Target, the Ltp-like HTH region of a putative host cell surface-exposed lipoprotein: MQPGSTVSQRNAVRSAEQYLDYSAFSRQGLIEQLEYEGFSTADATFAVDTITVDWNAQAAKAAKAYLDYSAFSRSGLIEQLEYEGYTPAQAAYGAAAAGL

Starting binder, a 122-residue nanobody: QVQLVESGGGLVQAGGSLRLSCAASGFTFSDYTMAWFRRAPGKEREFVAAIDRNRGIQFYTDSVKGRFTISRDHAKNTVSLQMNSLRPEDTAVYYCAALRNGKFNELLVRYWGQGTRVTVSA

Co-folded model of the target and the binder:
Amino acid sequence: MQPGSTVSQRNAVRSAEQYLDYSAFSRQGLIEQLEYEGFSTADATFAVDTITVDWNAQAAKAAKAYLDYSAFSRSGLIEQLEYEGYTPAQAAYGAAAAGL
Amino acid sequence: QVQLVESGGGLVQAGGSLRLSCAASGFTFSDYTMAWFRRAPGKEREFVAAIDRNRGIQFYTDSVKGRFTISRDHAKNTVSLQMNSLRPEDTAVYYCAALRNGKFNELLVRYWGQGTRVTVSA
């Protein structure tokens, strides 16, 4: 048990890490996923901001996944990534990483 | 009480068409990406098609592209799957699904329907 954290906070961290092993997420999307699992907003936010995540890499993974299922223009893909919760910079990075 | 109720399944000859419908209630329909998954006998449930909550962008698995069309009607809170040029390998139970993110993974689905059976005879 790490000093200064609750069992709920540690479980939220563990759950966030498991979701990231499973799929790409934006920061806000991962917080929302934890909330749906039943964690409070405070614990979900704590967990996501505690773990180290390369959000550009997440955007790249998401962009590539979108292109597996549908065609997009560069601007259309960026808009979709932003809607999912990626920042404009992350979405631009993701589209570029996917070849757009 | 959240409900997703599928209808329109049945028996059809190869090359034929069916239209599945899913009536949604108990949640804010416009907040969700709606999707269809299917489970063939002896196989895992797999993604078929989705229509996103943002701009209604349609997503399809490769095996159904050009044959299936997903659509949604926000006024009626329904999502539909028009299935054309059906093949025996499309035989499955088809499930309506609601999800909040753009990931078409069954473990990230928020709400499931009970499924409707589609059988495509040779």

Residues are numbered sequentially along each chain, not by an antibody scheme. At the start, the binder's CDR2 loop and nearby framework covered target Tyr66, Tyr69, Ser70 and Phe72, and reached target Glu79, Gln80 and Tyr83. CDR3 met a second aromatic patch, comprising target Tyr19, Tyr22, Phe25 and Tyr36. All structures and outcomes below were computed, not measured in a laboratory.

## Design 1

With Ile57 to Thr and Lys103 to Met, the predicted hold on the target was far firmer than at the start, and both mutations were carried forward. Position 57 still touched target Phe72. Lys103 had contacted target Ala24 and formed a salt bridge with Glu84, whereas Met103 lay against target Ser23, Ala62, Ala65 and Tyr66. This largely nonpolar surface may suit an uncharged chain, although neither mutation was tested alone.

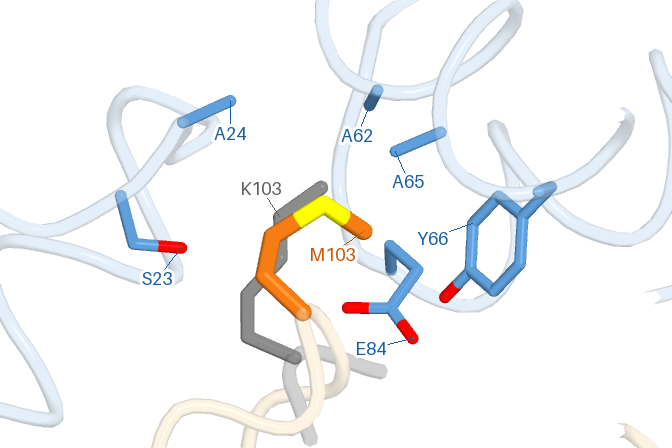
Lys103 to Met (old side chain gray, new orange) with target Ser23, Ala24, Ala62, Ala65, Tyr66 and Glu84 (blue). Dashes in these pictures mark polar contacts in a single prediction; the description keeps to bonds found in a majority of the models.

## Design 2

Introducing Gly102 to Glu, Met103 to Trp and Phe104 to Met gave no clear shift in predicted binding, so Design 1 was retained. Position 102 lost its backbone hydrogen bond to target Tyr66, Trp103 rested on target Tyr66 and Tyr69, and position 104 stayed on Tyr69. Gains and losses may have cancelled.

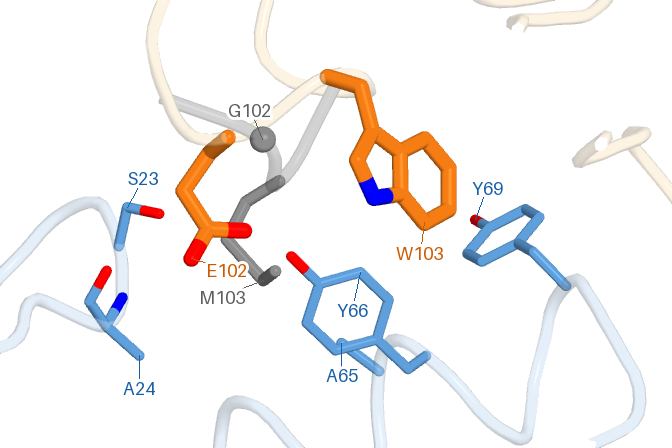
Met103 to Trp and Gly102 to Glu near target Ser23, Ala24, Ala65, Tyr66 and Tyr69, with the old binder overlaid on the new pose.

## Design 3

The variant carrying Asn54 to Gly, Phe104 to Leu and Leu108 to Gly was predicted to associate far less readily than the best design so far. It could not be placed reliably, so its contacts are unknown. The glycines removed side chains that had engaged target Glu79 and Tyr83 (Asn54) and target Tyr19 and Phe25 (Leu108), and may also have loosened both loops.

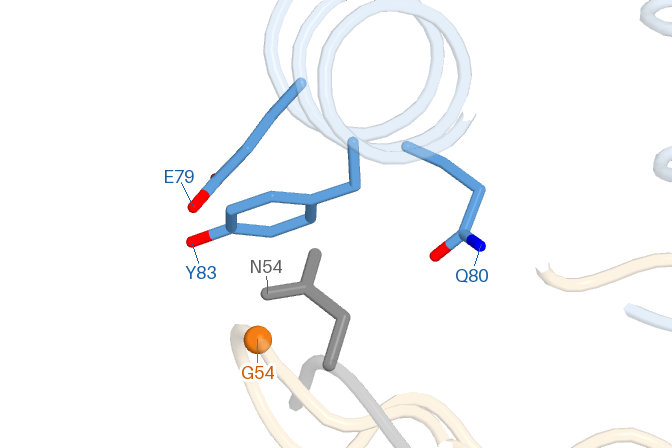
Asn54 to Gly with target Glu79, Gln80 and Tyr83.

## Design 4

After Asn54 to Pro and Arg55 to Gln, the modelled interface was less stable. Pro54 still touched target Tyr83, but Asn54's hydrogen bond and Arg55's salt bridge, both to target Glu79, disappeared. A new hydrogen bond from binder Arg53 to target Tyr83 apparently did not compensate.

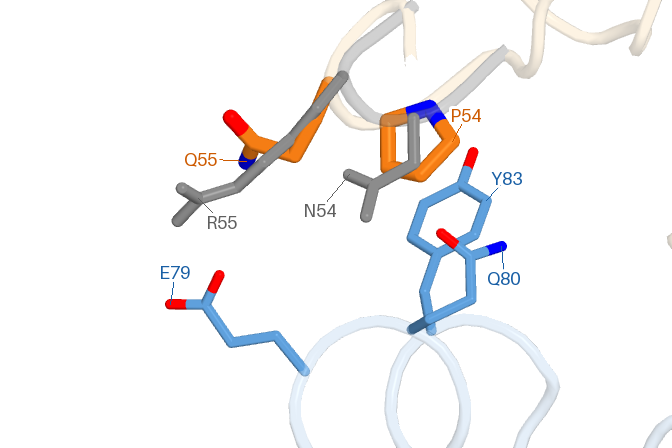
Asn54 to Pro and Arg55 to Gln with target Glu79, Gln80 and Tyr83.

## Design 5

The Phe59 to Ile form performed far worse in prediction than the best design so far. Phe59 had sat among target Tyr66, Tyr69, Ser70 and Phe72. Ile59 no longer reached Phe72, and binder Tyr60 lost its backbone hydrogen bond with target Tyr69. This single mutation suggests that a smaller, branched chain cannot replace a flat ring in the aromatic cluster.

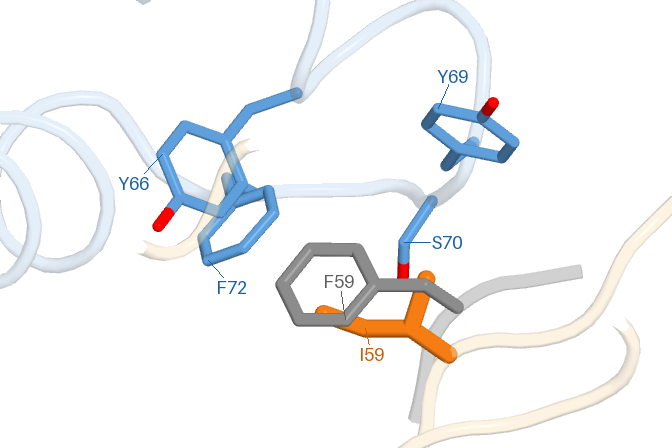
Phe59 to Ile with target Tyr66, Tyr69, Ser70 and Phe72.

## Design 6

With Asp52 to Tyr, Phe59 to Gln and Gly102 to His, the computed hold was far looser. The binder shifted, and Gln59 kept only target Tyr69. Tyr52 met target Tyr66, Phe72 and Gln80, and His102 hydrogen-bonded to target Ser23 and Glu84, but binder Arg55 lost its salt bridge. Removing the ring at 59 plausibly contributed.

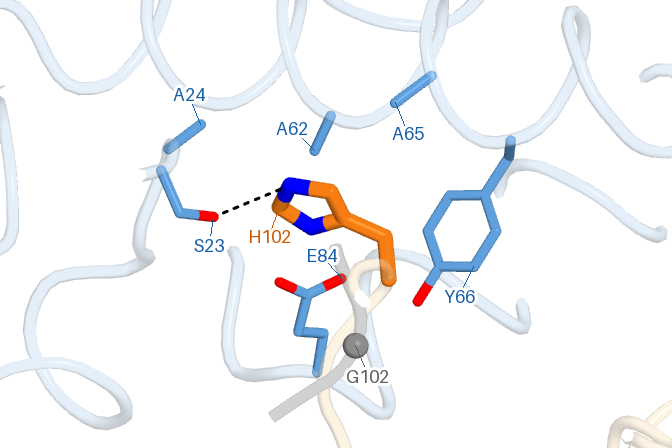
Gly102 to His with target Ser23, Ala24, Ala62, Ala65, Tyr66 and Glu84.

## Design 7

The Arg55 to Gly variant was expected to associate less readily than the best design so far. The salt bridge to target Glu79 vanished, as did hydrogen bonds from binder Asp52 and Asn54 to target Gln80 and Glu79, respectively. Arginine may both complement the acid and steady this stretch of CDR2.

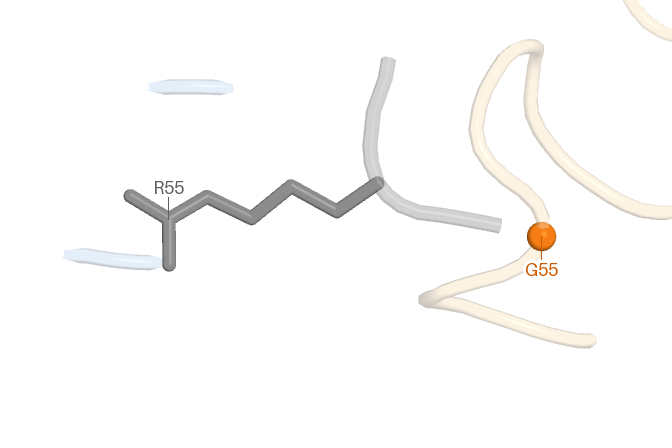
Arg55 to Gly, with the old binder overlaid on the new pose.

## Design 8

Introducing Asn54 to Leu and Arg100 to Asn brought a decline in predicted binding. Leu54 lay against target Glu79, Gln80 and Tyr83 without the former hydrogen bond to Glu79, and position 100 lost a salt bridge to target Glu32. Added nonpolar contact seemingly did not repay these polar losses.

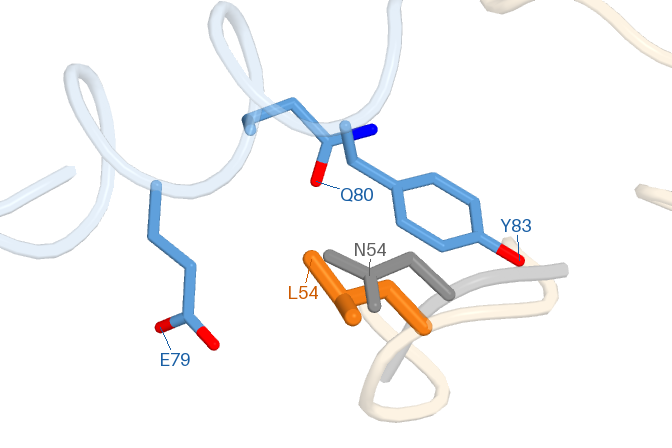
Asn54 to Leu with target Glu79, Gln80 and Tyr83.

## Design 9

After Phe59 to Tyr, Gly102 to Ser and Leu107 to Ile, the modelled interface was more stable, and all three were carried forward. Tyr59 kept a ring against target Tyr69, Ser70 and Phe72, though not Tyr66. Ser102 touched target Tyr66 in place of a backbone hydrogen bond, and Ile107 stayed on target Tyr22. These contacts do not readily explain the gain.

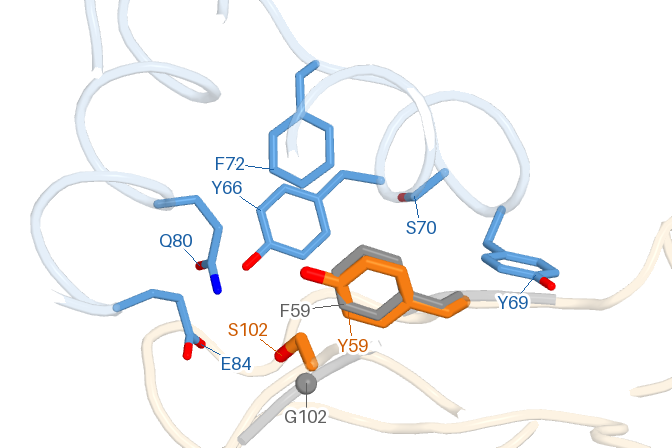
Phe59 to Tyr and Gly102 to Ser with target Tyr66, Tyr69, Ser70, Phe72, Gln80 and Glu84.

## Design 10

The form with Arg53 to Ile and Arg110 to Leu was predicted to perform far worse than the best design so far, now Design 9. Positions 53 and 110 still touched target Tyr83 and Tyr36, respectively, but lost their hydrogen bonds to them. Backbone bonds from binder Gln58 and Tyr60 to target Ser70 and Tyr69 also disappeared. Removing two positive charges near an acidic surface may have added to the cost.

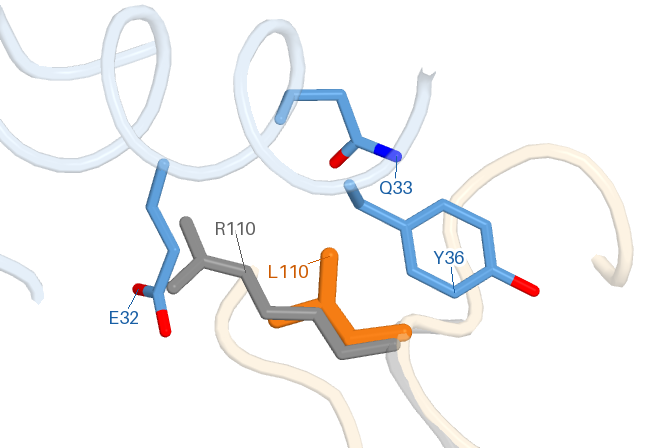
Arg110 to Leu near target Glu32, Gln33 and Tyr36, with the old binder overlaid on the new pose.

## Design 11

With Gln58 to Leu, the predicted hold was firmer than that of the best design so far, and the mutation was carried forward. Both residues bonded to target Ser70 through the backbone, so the contacts leave the gain unexplained. Leucine might favor the local conformation beside binder Tyr59.

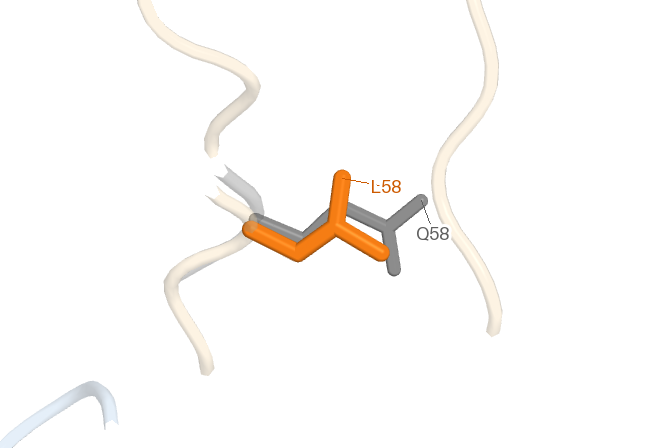
Gln58 to Leu, with no target residue near enough to be drawn.

## Design 12

Introducing Tyr59 to Phe, Asn105 to Leu and Arg110 to His lowered predicted binding relative to Design 11. Phe59 kept the same neighbors, and His110 remained on target Tyr36. Leu105 touched target Tyr22 and Ser23 but could not reproduce asparagine's hydrogen bond to the Tyr22 backbone, one possible cause of the decline.

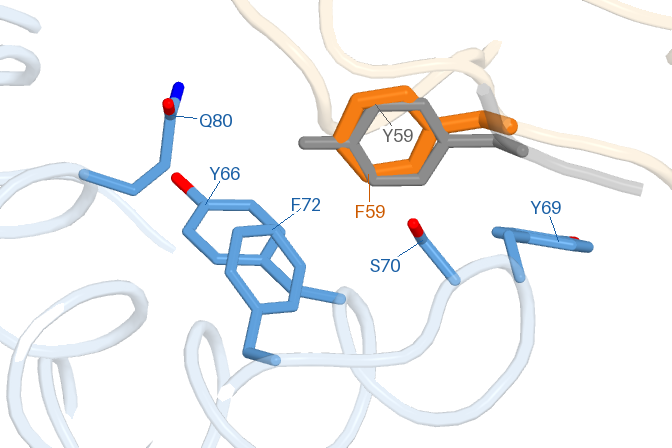
Tyr59 to Phe with target Tyr66, Tyr69, Ser70, Phe72 and Gln80.

## Design 13

The variant with Arg55 to Gly and Tyr59 to Phe was computed to associate far less readily. Position 59 kept its contacts, and Arg55 had only grazed target Glu79 in Design 11. Nevertheless, binder Asn54 lost its hydrogen bonds to target Glu79 and Gln80, consistent with Arg55 supporting its neighbor.

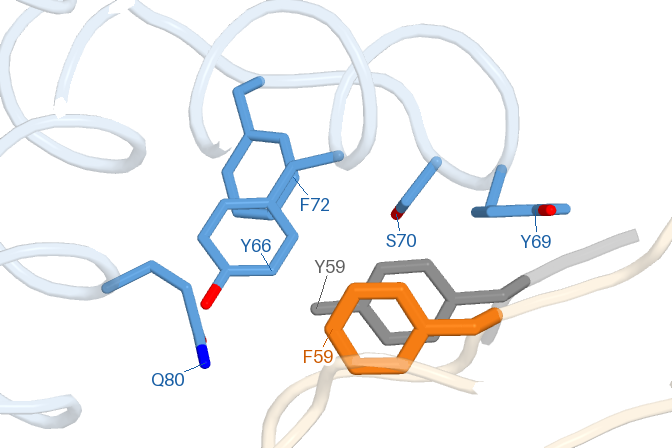
Tyr59 to Phe beside target Tyr66, Tyr69, Ser70, Phe72 and Gln80.

## Design 14

After Asp52 to Gln and Thr57 to Tyr, the modelled interface was far less stable. Gln52 made fuller contact with target Gln80, and Tyr57 stayed on target Phe72. However, binder Asn54 lost its bond to target Glu79, and binder Met103 left target Tyr66. The larger side chains may have disturbed the fit.

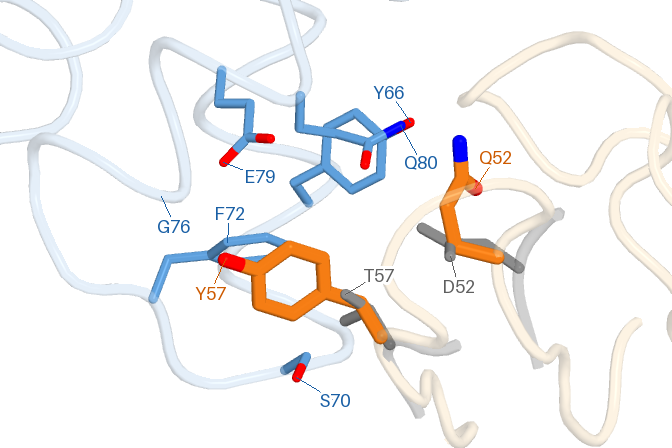
Thr57 to Tyr and Asp52 to Gln with target Tyr66, Ser70, Phe72, Gly76, Glu79 and Gln80.

## Design 15

The form with Arg53 to Lys and Tyr59 to Leu performed far worse in prediction than the best design so far. Lys53 preserved the charge and the contact with target Tyr83, whereas Leu59 lost target Ser70 and Phe72. The resemblance to Design 5 points to the missing ring, though lysine may have contributed.

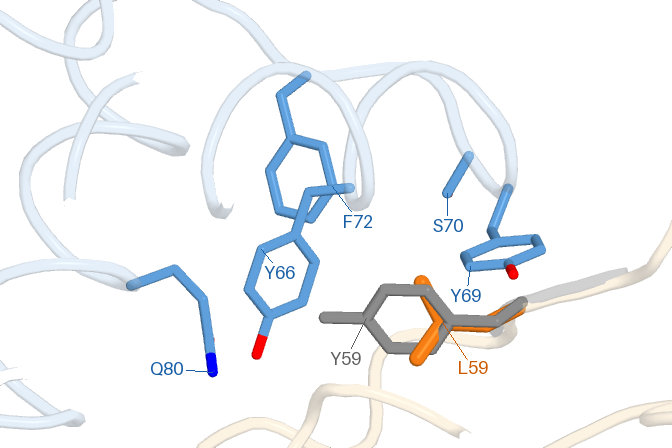
Tyr59 to Leu with target Tyr66, Tyr69, Ser70, Phe72 and Gln80.

## Design 16

With Arg55 to Tyr and Asn101 to His, the predicted hold was far looser. Tyr55 found no lasting partner, and position 101 exchanged glancing contacts with target Phe25 and Glu84 for contact with Gly29. Binder Asn54 again lost its bond to target Glu79, suggesting that bulk alone does not replace arginine at 55.

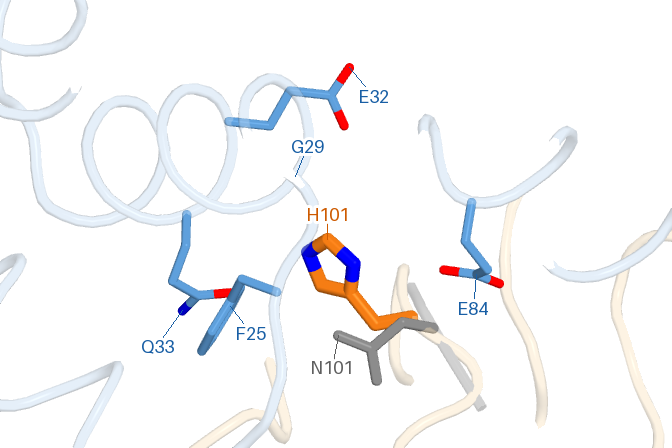
Asn101 to His with target Phe25, Gly29, Glu32, Gln33 and Glu84.

## Final design and target preferences

Design 11 was the best overall and was predicted to bind far better than the start. It carried Ile57 to Thr, Gln58 to Leu, Phe59 to Tyr, Gly102 to Ser, Lys103 to Met and Leu107 to Ile.

Final sequence: QVQLVESGGGLVQAGGSLRLSCAASGFTFSDYTMAWFRRAPGKEREFVAAIDRNRGTLYYTDSVKGRFTISRDHAKNTVSLQMNSLRPEDTAVYYCAALRNSMFNEILVRYWGQGTRVTVSA

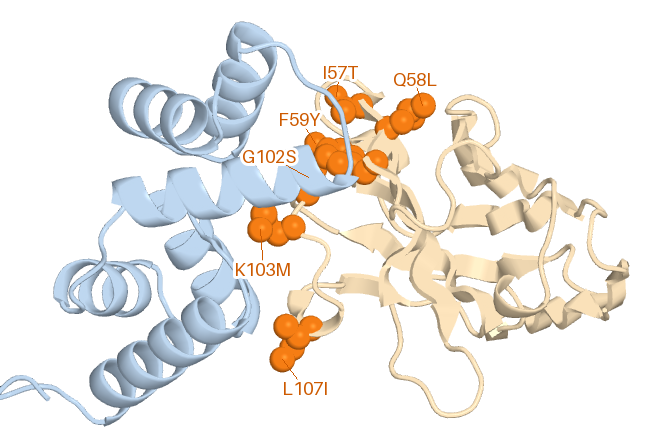
The final complex, with the target pale blue, the binder pale orange and side chains that differ from the start as orange spheres.

The predictions favored an aromatic ring at binder position 59, set among target Tyr66, Tyr69 and Phe72 and flanked by backbone hydrogen bonds from binder Leu58 and Tyr60. Near target Glu79, Gln80 and Tyr83, they favored hydrogen-bonding Asn54 between Arg53 and Arg55 on the binder. In CDR3, the preferred design placed nonpolar side chains at 103, 104, 107 and 108 against the target's alanines and aromatic rings, with Asn105 bonded to the target backbone and Arg110 on target Tyr36, although no CDR3 position was tested alone.

The predictions disfavored removing the ring at 59 or the arginine at 55. Less certainly, because the mutations came in combination, they also disfavored enlarging positions 52 and 57, placing glycine at 54 and 108, and trading polar contacts for nonpolar ones in CDR2.